Researcher: The target is the plasmid pRiA4b ORF-3-like protein from Acholeplasma hippikon: MNFRLKIEMNNVEEIYPKGLYFVAILPVNITFLQLHKVIMACTNYQDYHQWDFNFNNEFEVKEINKFDLEMRENPFRPGTKFPDLLEAKDTVIKDFFTIMDRFIWISNISGTIQLY

The starting antibody Fv is: VH: EVQLQESGPSLVKPSQTLSLTCSVTGDSVARRSWSWIRKFPGNKLEYMGYIDAGGGTDYHPSLKSRISITRDTSKNQHYLQLSSVTTEDTATYYCANFYRGYWGEGTLVTVSA VL: DIVLTQSPATLSVTPGDSVSLSCRASQSIFIRLHWYQQKSHESPRLLIKYLRTLESGIPSRFSGSGSGTDFTLSINSVETEDFGMYFCQQRRNDLITFGGGTKLEIK

In silico complex, binder last:
Amino acid sequence: MNFRLKIEMNNVEEIYPKGLYFVAILPVNITFLQLHKVIMACTNYQDYHQWDFNFNNEFEVKEINKFDLEMRENPFRPGTKFPDLLEAKDTVIKDFFTIMDRFIWISNISGTIQLY
Amino acid sequence: EVQLQESGPSLVKPSQTLSLTCSVTGDSVARRSWSWIRKFPGNKLEYMGYIDAGGGTDYHPSLKSRISITRDTSKNQHYLQLSSVTTEDTATYYCANFYRGYWGEGTLVTVSA
Amino acid sequence: DIVLTQSPATLSVTPGDSVSLSCRASQSIFIRLHWYQQKSHESPRLLIKYLRTLESGIPSRFSGSGSGTDFTLSINSVETEDFGMYFCQQRRNDLITFGGGTKLEIK
């Protein structure tokens, strides 16, 4: 079973005046780490920048580091609400594109992903 | 290895204040968020509230008028106080950290005349 | 408030059986459903987080599934160490809610 995803890149109009997007047909059971690797391969970006997938500021899926947990336990502003934090290598994409019909924002690459 | 251990009286009379201590070894109370949970007879679990690393607290609305969670970072301990207890507060009380998956062993507190 | 209703209350099985435990939420919680195991005289242990992600060290015979309000914990070939209480749990902002639990016991 596969998803058909449209991956749109932001801020590329200088090189691509009409915009740039990719359509990917991917198994529903791949992880967000694997999806990230597909996006890097499609965009020719170097895979050393910090990245995440954000779902309407409700969920953040990334390679979790120690500061992510520390910030949630000791927020800079008391009472700060954080999105739920999930590990990209362990989280399959199926649930996010099957249940949620919302834009996904890719940090540090600046793009959106949606069912197409 | 991180260990959490609850301590305090096992019997409390109605109208008194229930006071429990969570002692932490292997991690710093000052750097983490700490929660209290209780398990009633009949196996129902209730989340009570937390204290964060900055000392801020948040409590379940049904308990807000009579609960206090505090800490002493020099002793590496945090505390639960629940005032005006009734027999309905009889439960096993746990301290925990949900972000890191730490749980204490739990302590049974019976509220009885 | 979000209510989690677990069924059945008790499930009696023989080791080697495959079982399913149900949790129903009173409103949609998407994937914010977690499963805990609690054996006698122990504290709760997280098994599954966010619908289907196994916690580190949890055997693969445990799996989660569901659809926003209806959730299932499945145990493929129950082992003797699996008997005990199972709780579903949700967290939404500052509200944490537990289900009433299912007791898995030996027949």

Where does it sit?

Modeller: The heavy chain (HC) surrounds target E73, on a helix. The light chain (LC) covers target F59, L86, F96 and I99, which are flanked by acidic E58, D84, D90 and D95. Numbering runs sequentially along each chain. All structures and outcomes here are computed, and none has been measured.

Researcher: HC Y99, in CDR-H3, packs against target R72 and E73. Does Y99V make the association less stable?

Modeller: Yes, it is predicted to be less stable. Valine touches L69 and E73 but no longer R72, and HC S33 loses E73, although HC R32 gains a salt bridge there. The ring's reach probably helps seat the helix.

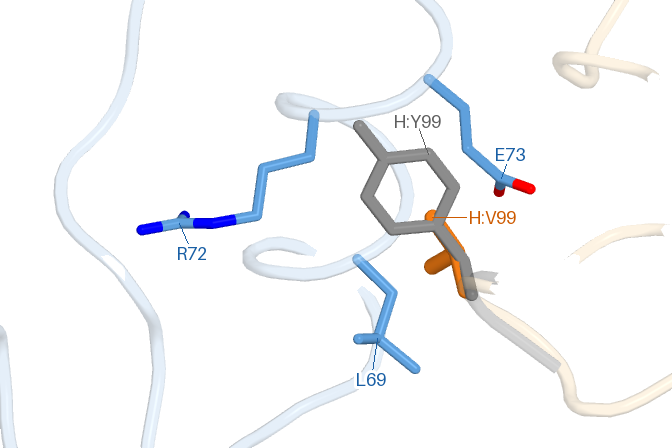
HC Y99V beside target L69, R72 and E73, with the old side chain gray, the new one orange and target residues blue. Each close-up shows one of several predicted models, with close polar atoms joined by dashes; the text follows the consensus of the predictions, so the two can differ.

Researcher: HC R100 forms a salt bridge with target E73. LC Y50, in CDR-L2, lies against F59, D84 and L86 and hydrogen-bonds to D84. Are HC R100Y and LC Y50N likely to reinforce the interaction?

Modeller: No, they likely undermine it badly, and no reliable pose emerges. Losing either the charge or the LC ring could be responsible.

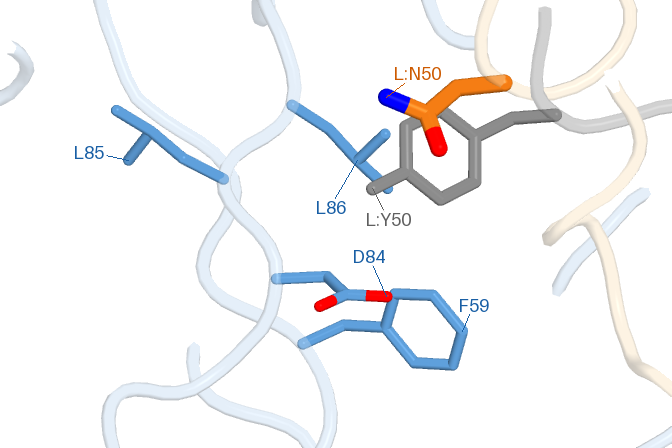
LC Y50N with target F59, D84, L85 and L86.

Researcher: Does LC Y50E alone, replacing that same ring, make the binder stick better?

Modeller: No, predicted binding is far worse, with no dependable placement. Glutamate gives up aromatic packing and would probably repel target D84.

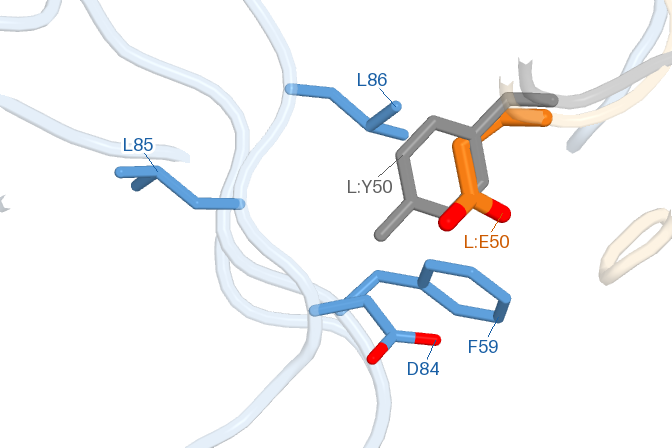
LC Y50E with target F59, D84, L85 and L86.

Researcher: LC T53 rests against target D90. Does T53N destabilize the complex?

Modeller: Yes, severely in the prediction, which leaves the pose uncertain. Threonine's compact, branched shape may matter, though its modest contact hardly explains so large a loss.

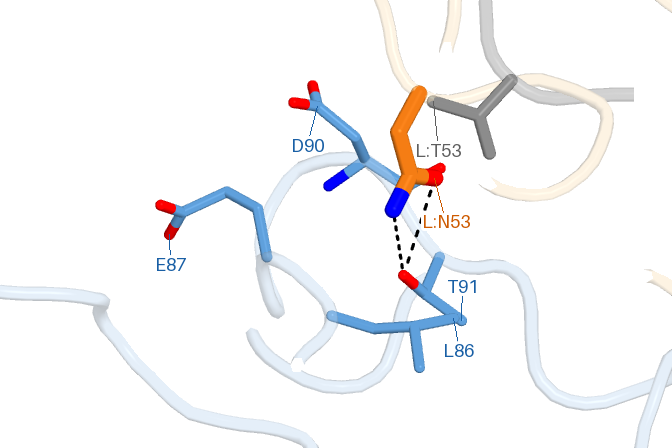
LC T53N near target L86, E87, D90 and T91.

Researcher: LC F30, in CDR-L1, contacts target F59, D95, F96 and I99. Is F30V likely to strengthen the interaction?

Modeller: No, it is likely left as is. Valine keeps F59 and I99 and adds M100. LC I31 loses D95, while LC N93 gains a hydrogen bond to the F82 backbone. The ring seems dispensable.

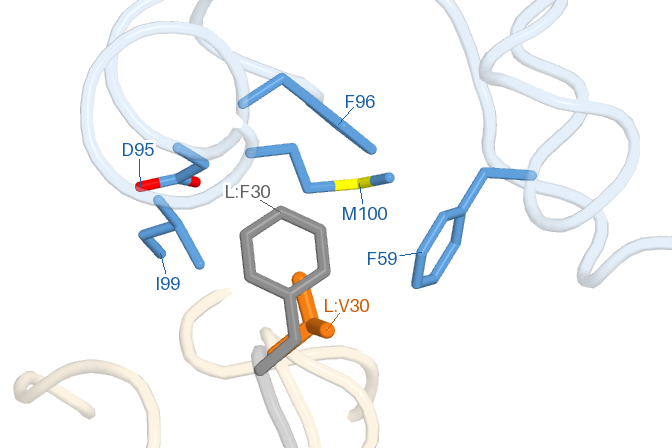
LC F30V with target F59, D95, F96, I99 and M100.

Researcher: HC D52 only grazes target E73. LC R32 forms a salt bridge with D84, packs against it and F59, and hydrogen-bonds to the E58 backbone. Do HC D52S and LC R32A improve binding?

Modeller: No, predicted binding stays roughly where it was. Both new side chains make little contact, and LC I31 loses F59. However, LC R92 takes over the D84 salt bridge and HC G54 gains a backbone hydrogen bond to N74. These may compensate, or the HC swap may mask a cost.

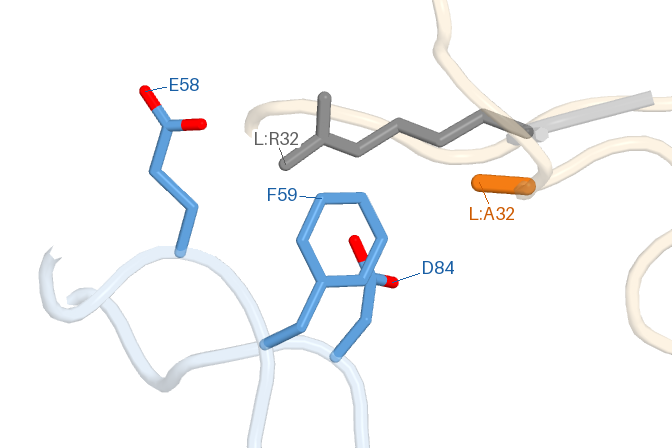
LC R32A with target E58, F59 and D84.

Researcher: Back at LC T53, against target D90, does T53S make the association less stable?

Modeller: Yes, modelled stability falls. Serine hydrogen-bonds to the D90 backbone, but HC S33 loses E73 and LC I31 loses D95. Threonine's methyl may help position the whole Fv.

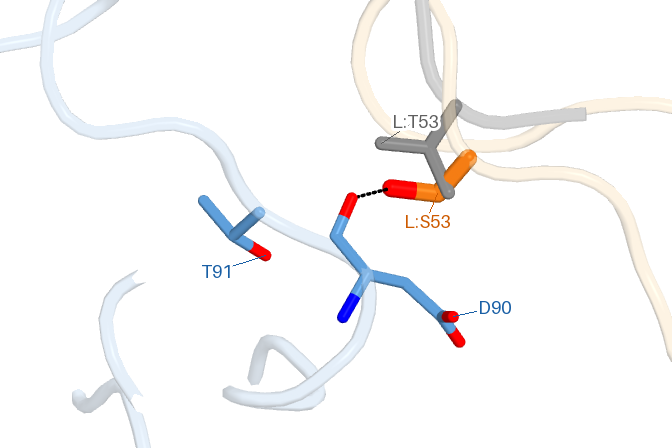
LC T53S beside target D90 and T91.

Researcher: HC R31 pairs with target E70, and LC R32 with D84. Would HC R31K and LC R32Y reinforce the interaction?

Modeller: No, they are expected to weaken it greatly, and no convincing pose remains. Lysine keeps its charge while tyrosine drops one, so I suspect the LC swap, without being able to separate them.

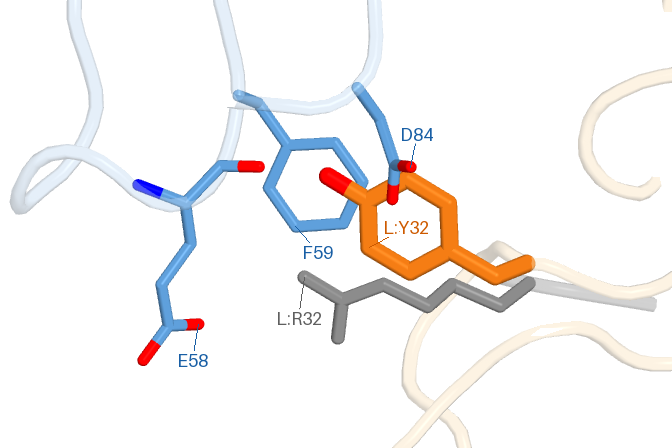
LC R32Y laid onto the earlier design's pose, with target E58, F59 and D84.

Researcher: LC F30 covers target F59, F96 and I99. LC R52 forms a salt bridge with D95, near the like charge of K94. Do F30Y and R52K give a better grip?

Modeller: No, a far poorer one is predicted, with no trustworthy pose. The added hydroxyl may fit badly, or lysine may miss D95. Even conservative swaps can be costly.

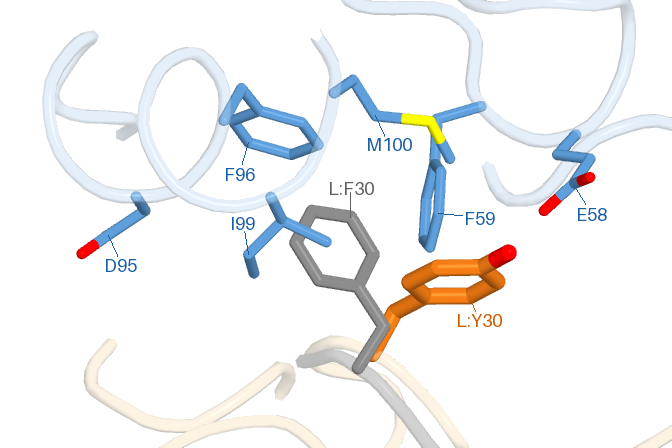
LC F30Y with target E58, F59, D95, F96, I99 and M100.

Researcher: LC I31 packs against target F59, D95 and F96, next to LC R32 on D84. Do I31W and R32H destabilize the association?

Modeller: Yes, the computed loss is large and the placement unresolved. Tryptophan may crowd the patch, and mostly neutral histidine is a weak substitute for arginine. Either could account for it.

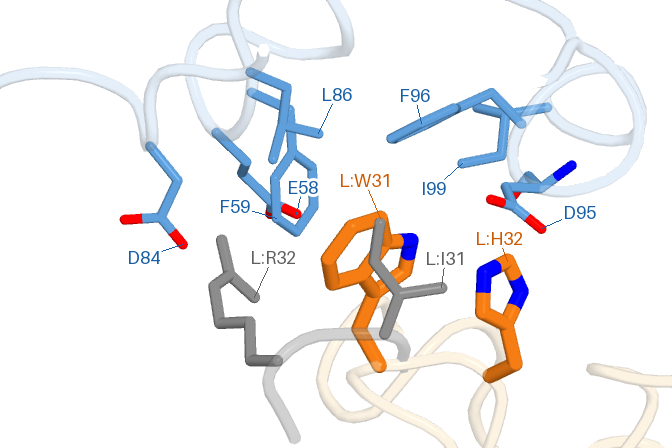
LC I31W and R32H with target E58, F59, D84, F96 and their neighbours.

Researcher: Is LC R32W alone, at that contact with target E58, F59 and D84, likely to reinforce the interaction?

Modeller: No, it likely undermines it severely, leaving no credible pose. Since alanine is tolerated alongside HC D52S, lost charge may be only part of the reason. Tryptophan might also obstruct the fit.

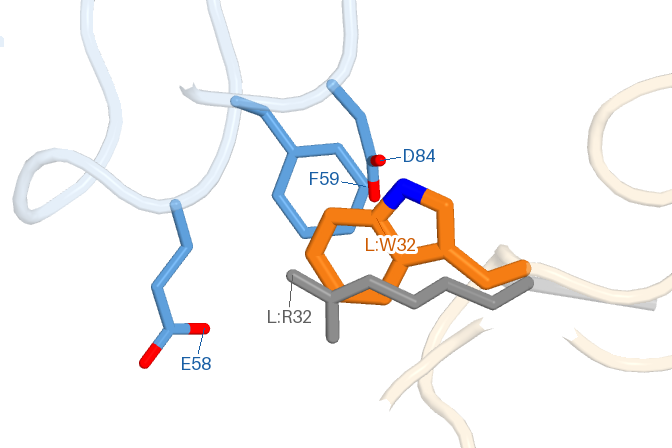
LC R32W laid onto the earlier design's pose, with target E58, F59 and D84.

Researcher: HC R100K keeps the charge that pairs with target E73. Does the binder stick better?

Modeller: No, predicted binding is much worse. Lysine scarcely reaches E73. HC R32 picks up a salt bridge there, but HC S33 loses E73 and HC R31 loses E70. Arginine's length and broad guanidinium group seem to matter beyond charge.

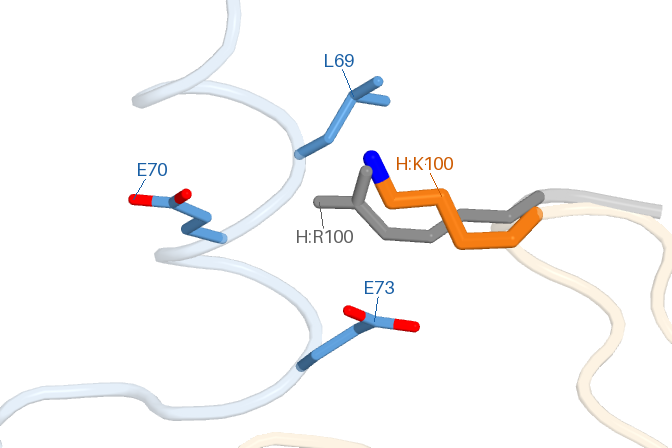
HC R100K with target L69, E70 and E73.

Researcher: Does LC F30I, replacing the ring over target F59, D95, F96 and I99, make the complex less stable?

Modeller: No, predicted stability is about the same. Isoleucine retains F59 and I99, though the HC R31 bridge to E70 and the LC I31 contact with D95 disappear. As with valine, less packing appears sufficient.

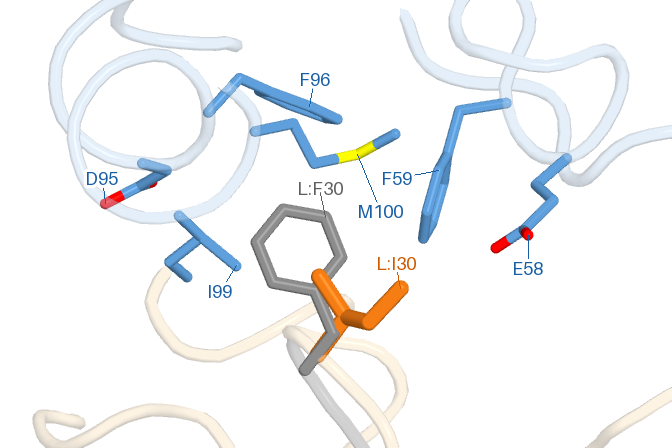
LC F30I with target E58, F59, D95, F96, I99 and M100.

Researcher: HC R100P and LC R32Q replace the arginines on target E73 and D84. Is the interaction likely reinforced?

Modeller: No, it is likely much weaker, with no settled pose. Neither replacement can form a salt bridge, and proline may also distort CDR-H3.

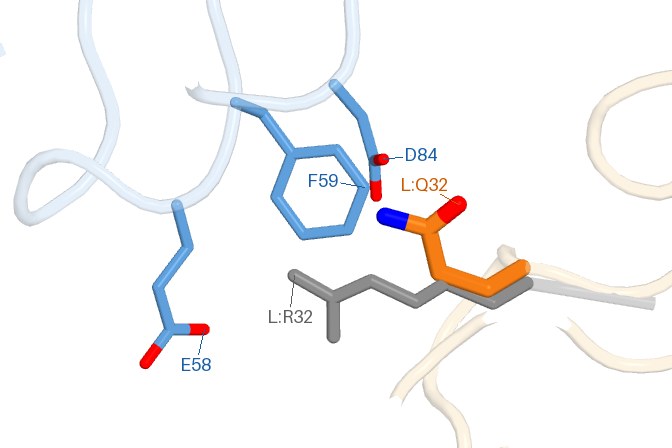
LC R32Q laid onto the earlier design's pose, with target E58, F59 and D84.

Researcher: HC A53, in CDR-H2, touches target N74 and shares a backbone hydrogen bond with E73. LC F30 still covers the F59 patch. Do HC A53G and LC F30Q make the binder stick better?

Modeller: Yes, predicted binding improves, and this candidate becomes the running best. Glycine keeps the E73 bond, and HC G54 gains one to N74. Glutamine packs against F59 and hydrogen-bonds to E58. LC D94 also pairs with K81, while HC R32 eases off E73. A closer-fitting loop and a new polar contact could both help, but neither swap is isolated.

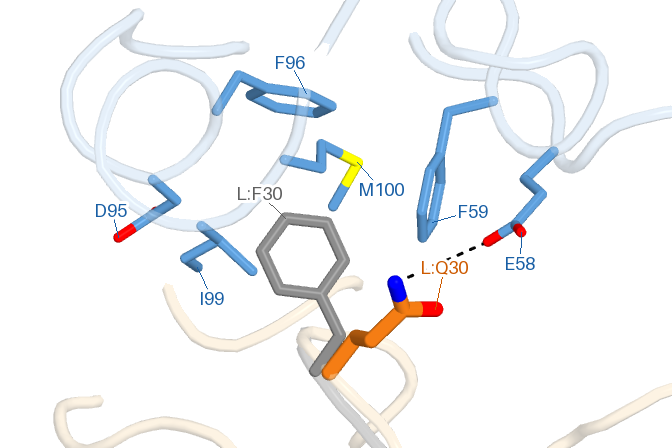
LC F30Q with target E58, F59, D95, F96, I99 and M100.

Researcher: In that running best, HC R32 brushes target E73, and LC R32 forms salt bridges with E58 and D84. Does R32D in both chains make the association less stable?

Modeller: Yes, far less stable in the prediction, with no reliable pose. Both swaps put negative charge near target carboxylates, so repulsion is the likely cause.

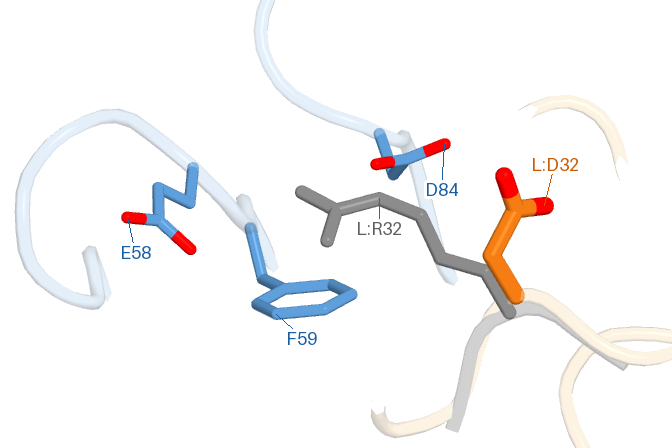
LC R32D laid onto the earlier design's pose, with target E58, F59 and D84.

Researcher: HC D52 makes only glancing contact with target E73 and P75. Is D52N likely to reinforce the interaction?

Modeller: Yes, likely reinforced, so it joins HC A53G and LC F30Q in the running best. Asparagine itself hardly touches the target, but HC R32 now packs against E73 and HC R100 against L69. LC T53 loses a hydrogen bond to D90, and LC D94 its bridge to K81. Removing a negative charge near E73 plausibly eases repulsion.

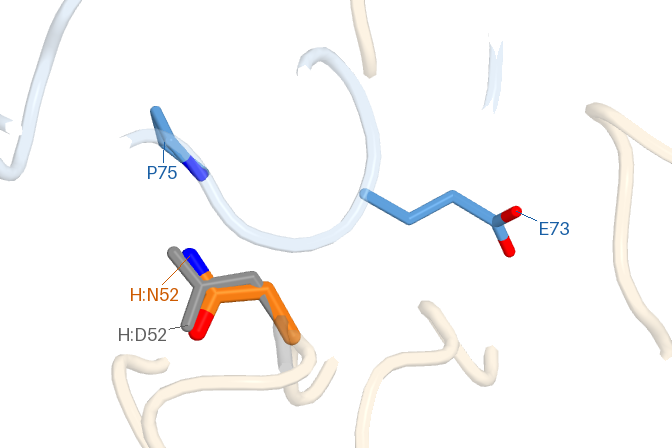
HC D52N near target E73 and P75.

Researcher: LC R32 pairs with target E58 and D84, and LC N93, in CDR-L3, hydrogen-bonds to the F82 backbone. Do R32L and N93M improve binding?

Modeller: No, it is predicted to be far worse. Leucine still packs against F59 and D84, and methionine touches E58, but their predecessors' polar bonds are gone, as is the LC Q30 bond to E58. New contacts from HC N52 and LC I31 apparently cannot compensate.

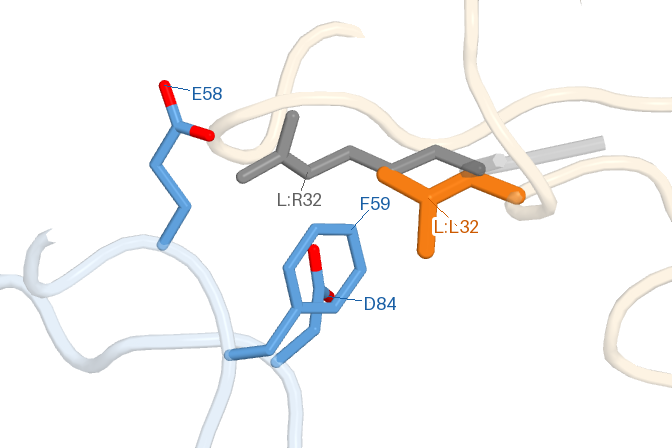
LC R32L with target E58, F59 and D84.

Researcher: Which candidate is best overall?

Modeller: The one carrying HC D52N, HC A53G and LC F30Q. It is predicted to bind far better than the start, with moderate confidence in its interface: VH: EVQLQESGPSLVKPSQTLSLTCSVTGDSVARRSWSWIRKFPGNKLEYMGYINGGGGTDYHPSLKSRISITRDTSKNQHYLQLSSVTTEDTATYYCANFYRGYWGEGTLVTVSA VL: DIVLTQSPATLSVTPGDSVSLSCRASQSIQIRLHWYQQKSHESPRLLIKYLRTLESGIPSRFSGSGSGTDFTLSINSVETEDFGMYFCQQRRNDLITFGGGTKLEIK

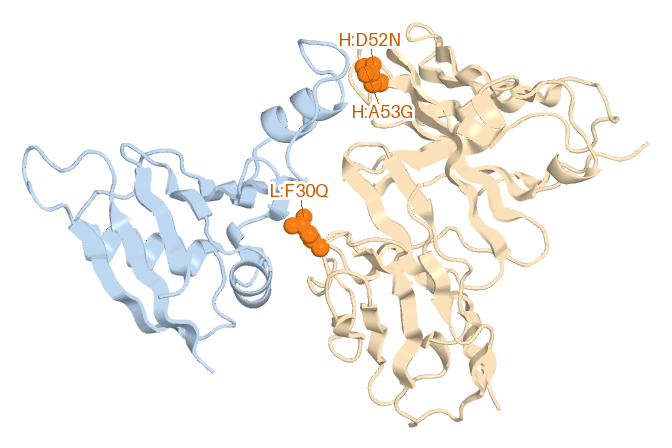
The final complex, with the target pale blue, the binder pale orange and side chains that differ from the start as orange spheres.

Researcher: What does this target want from a binder?

Modeller: The predictions favor surrounding target E73 with arginine at HC 100, tyrosine at HC 99 and hydrogen bonds from HC S33, G53 and N97. Neutral asparagine is preferred over aspartate at HC 52.

Across the F59 patch and its acidic rim, they favor arginine at LC 32 for E58 and D84, tyrosine at LC 50 for D84 and L86, and threonine at LC 53 for D90. LC I31 supplies hydrophobic packing and LC R52 pairs with D95, though neither is varied alone. LC 30 is more permissive, accepting valine or isoleucine, and glutamine reaches E58 in the best candidate.

The predictions argue against adding acids near the target's carboxylates, putting a large neutral side chain at LC 32, or treating lysine as equivalent to arginine at HC 100.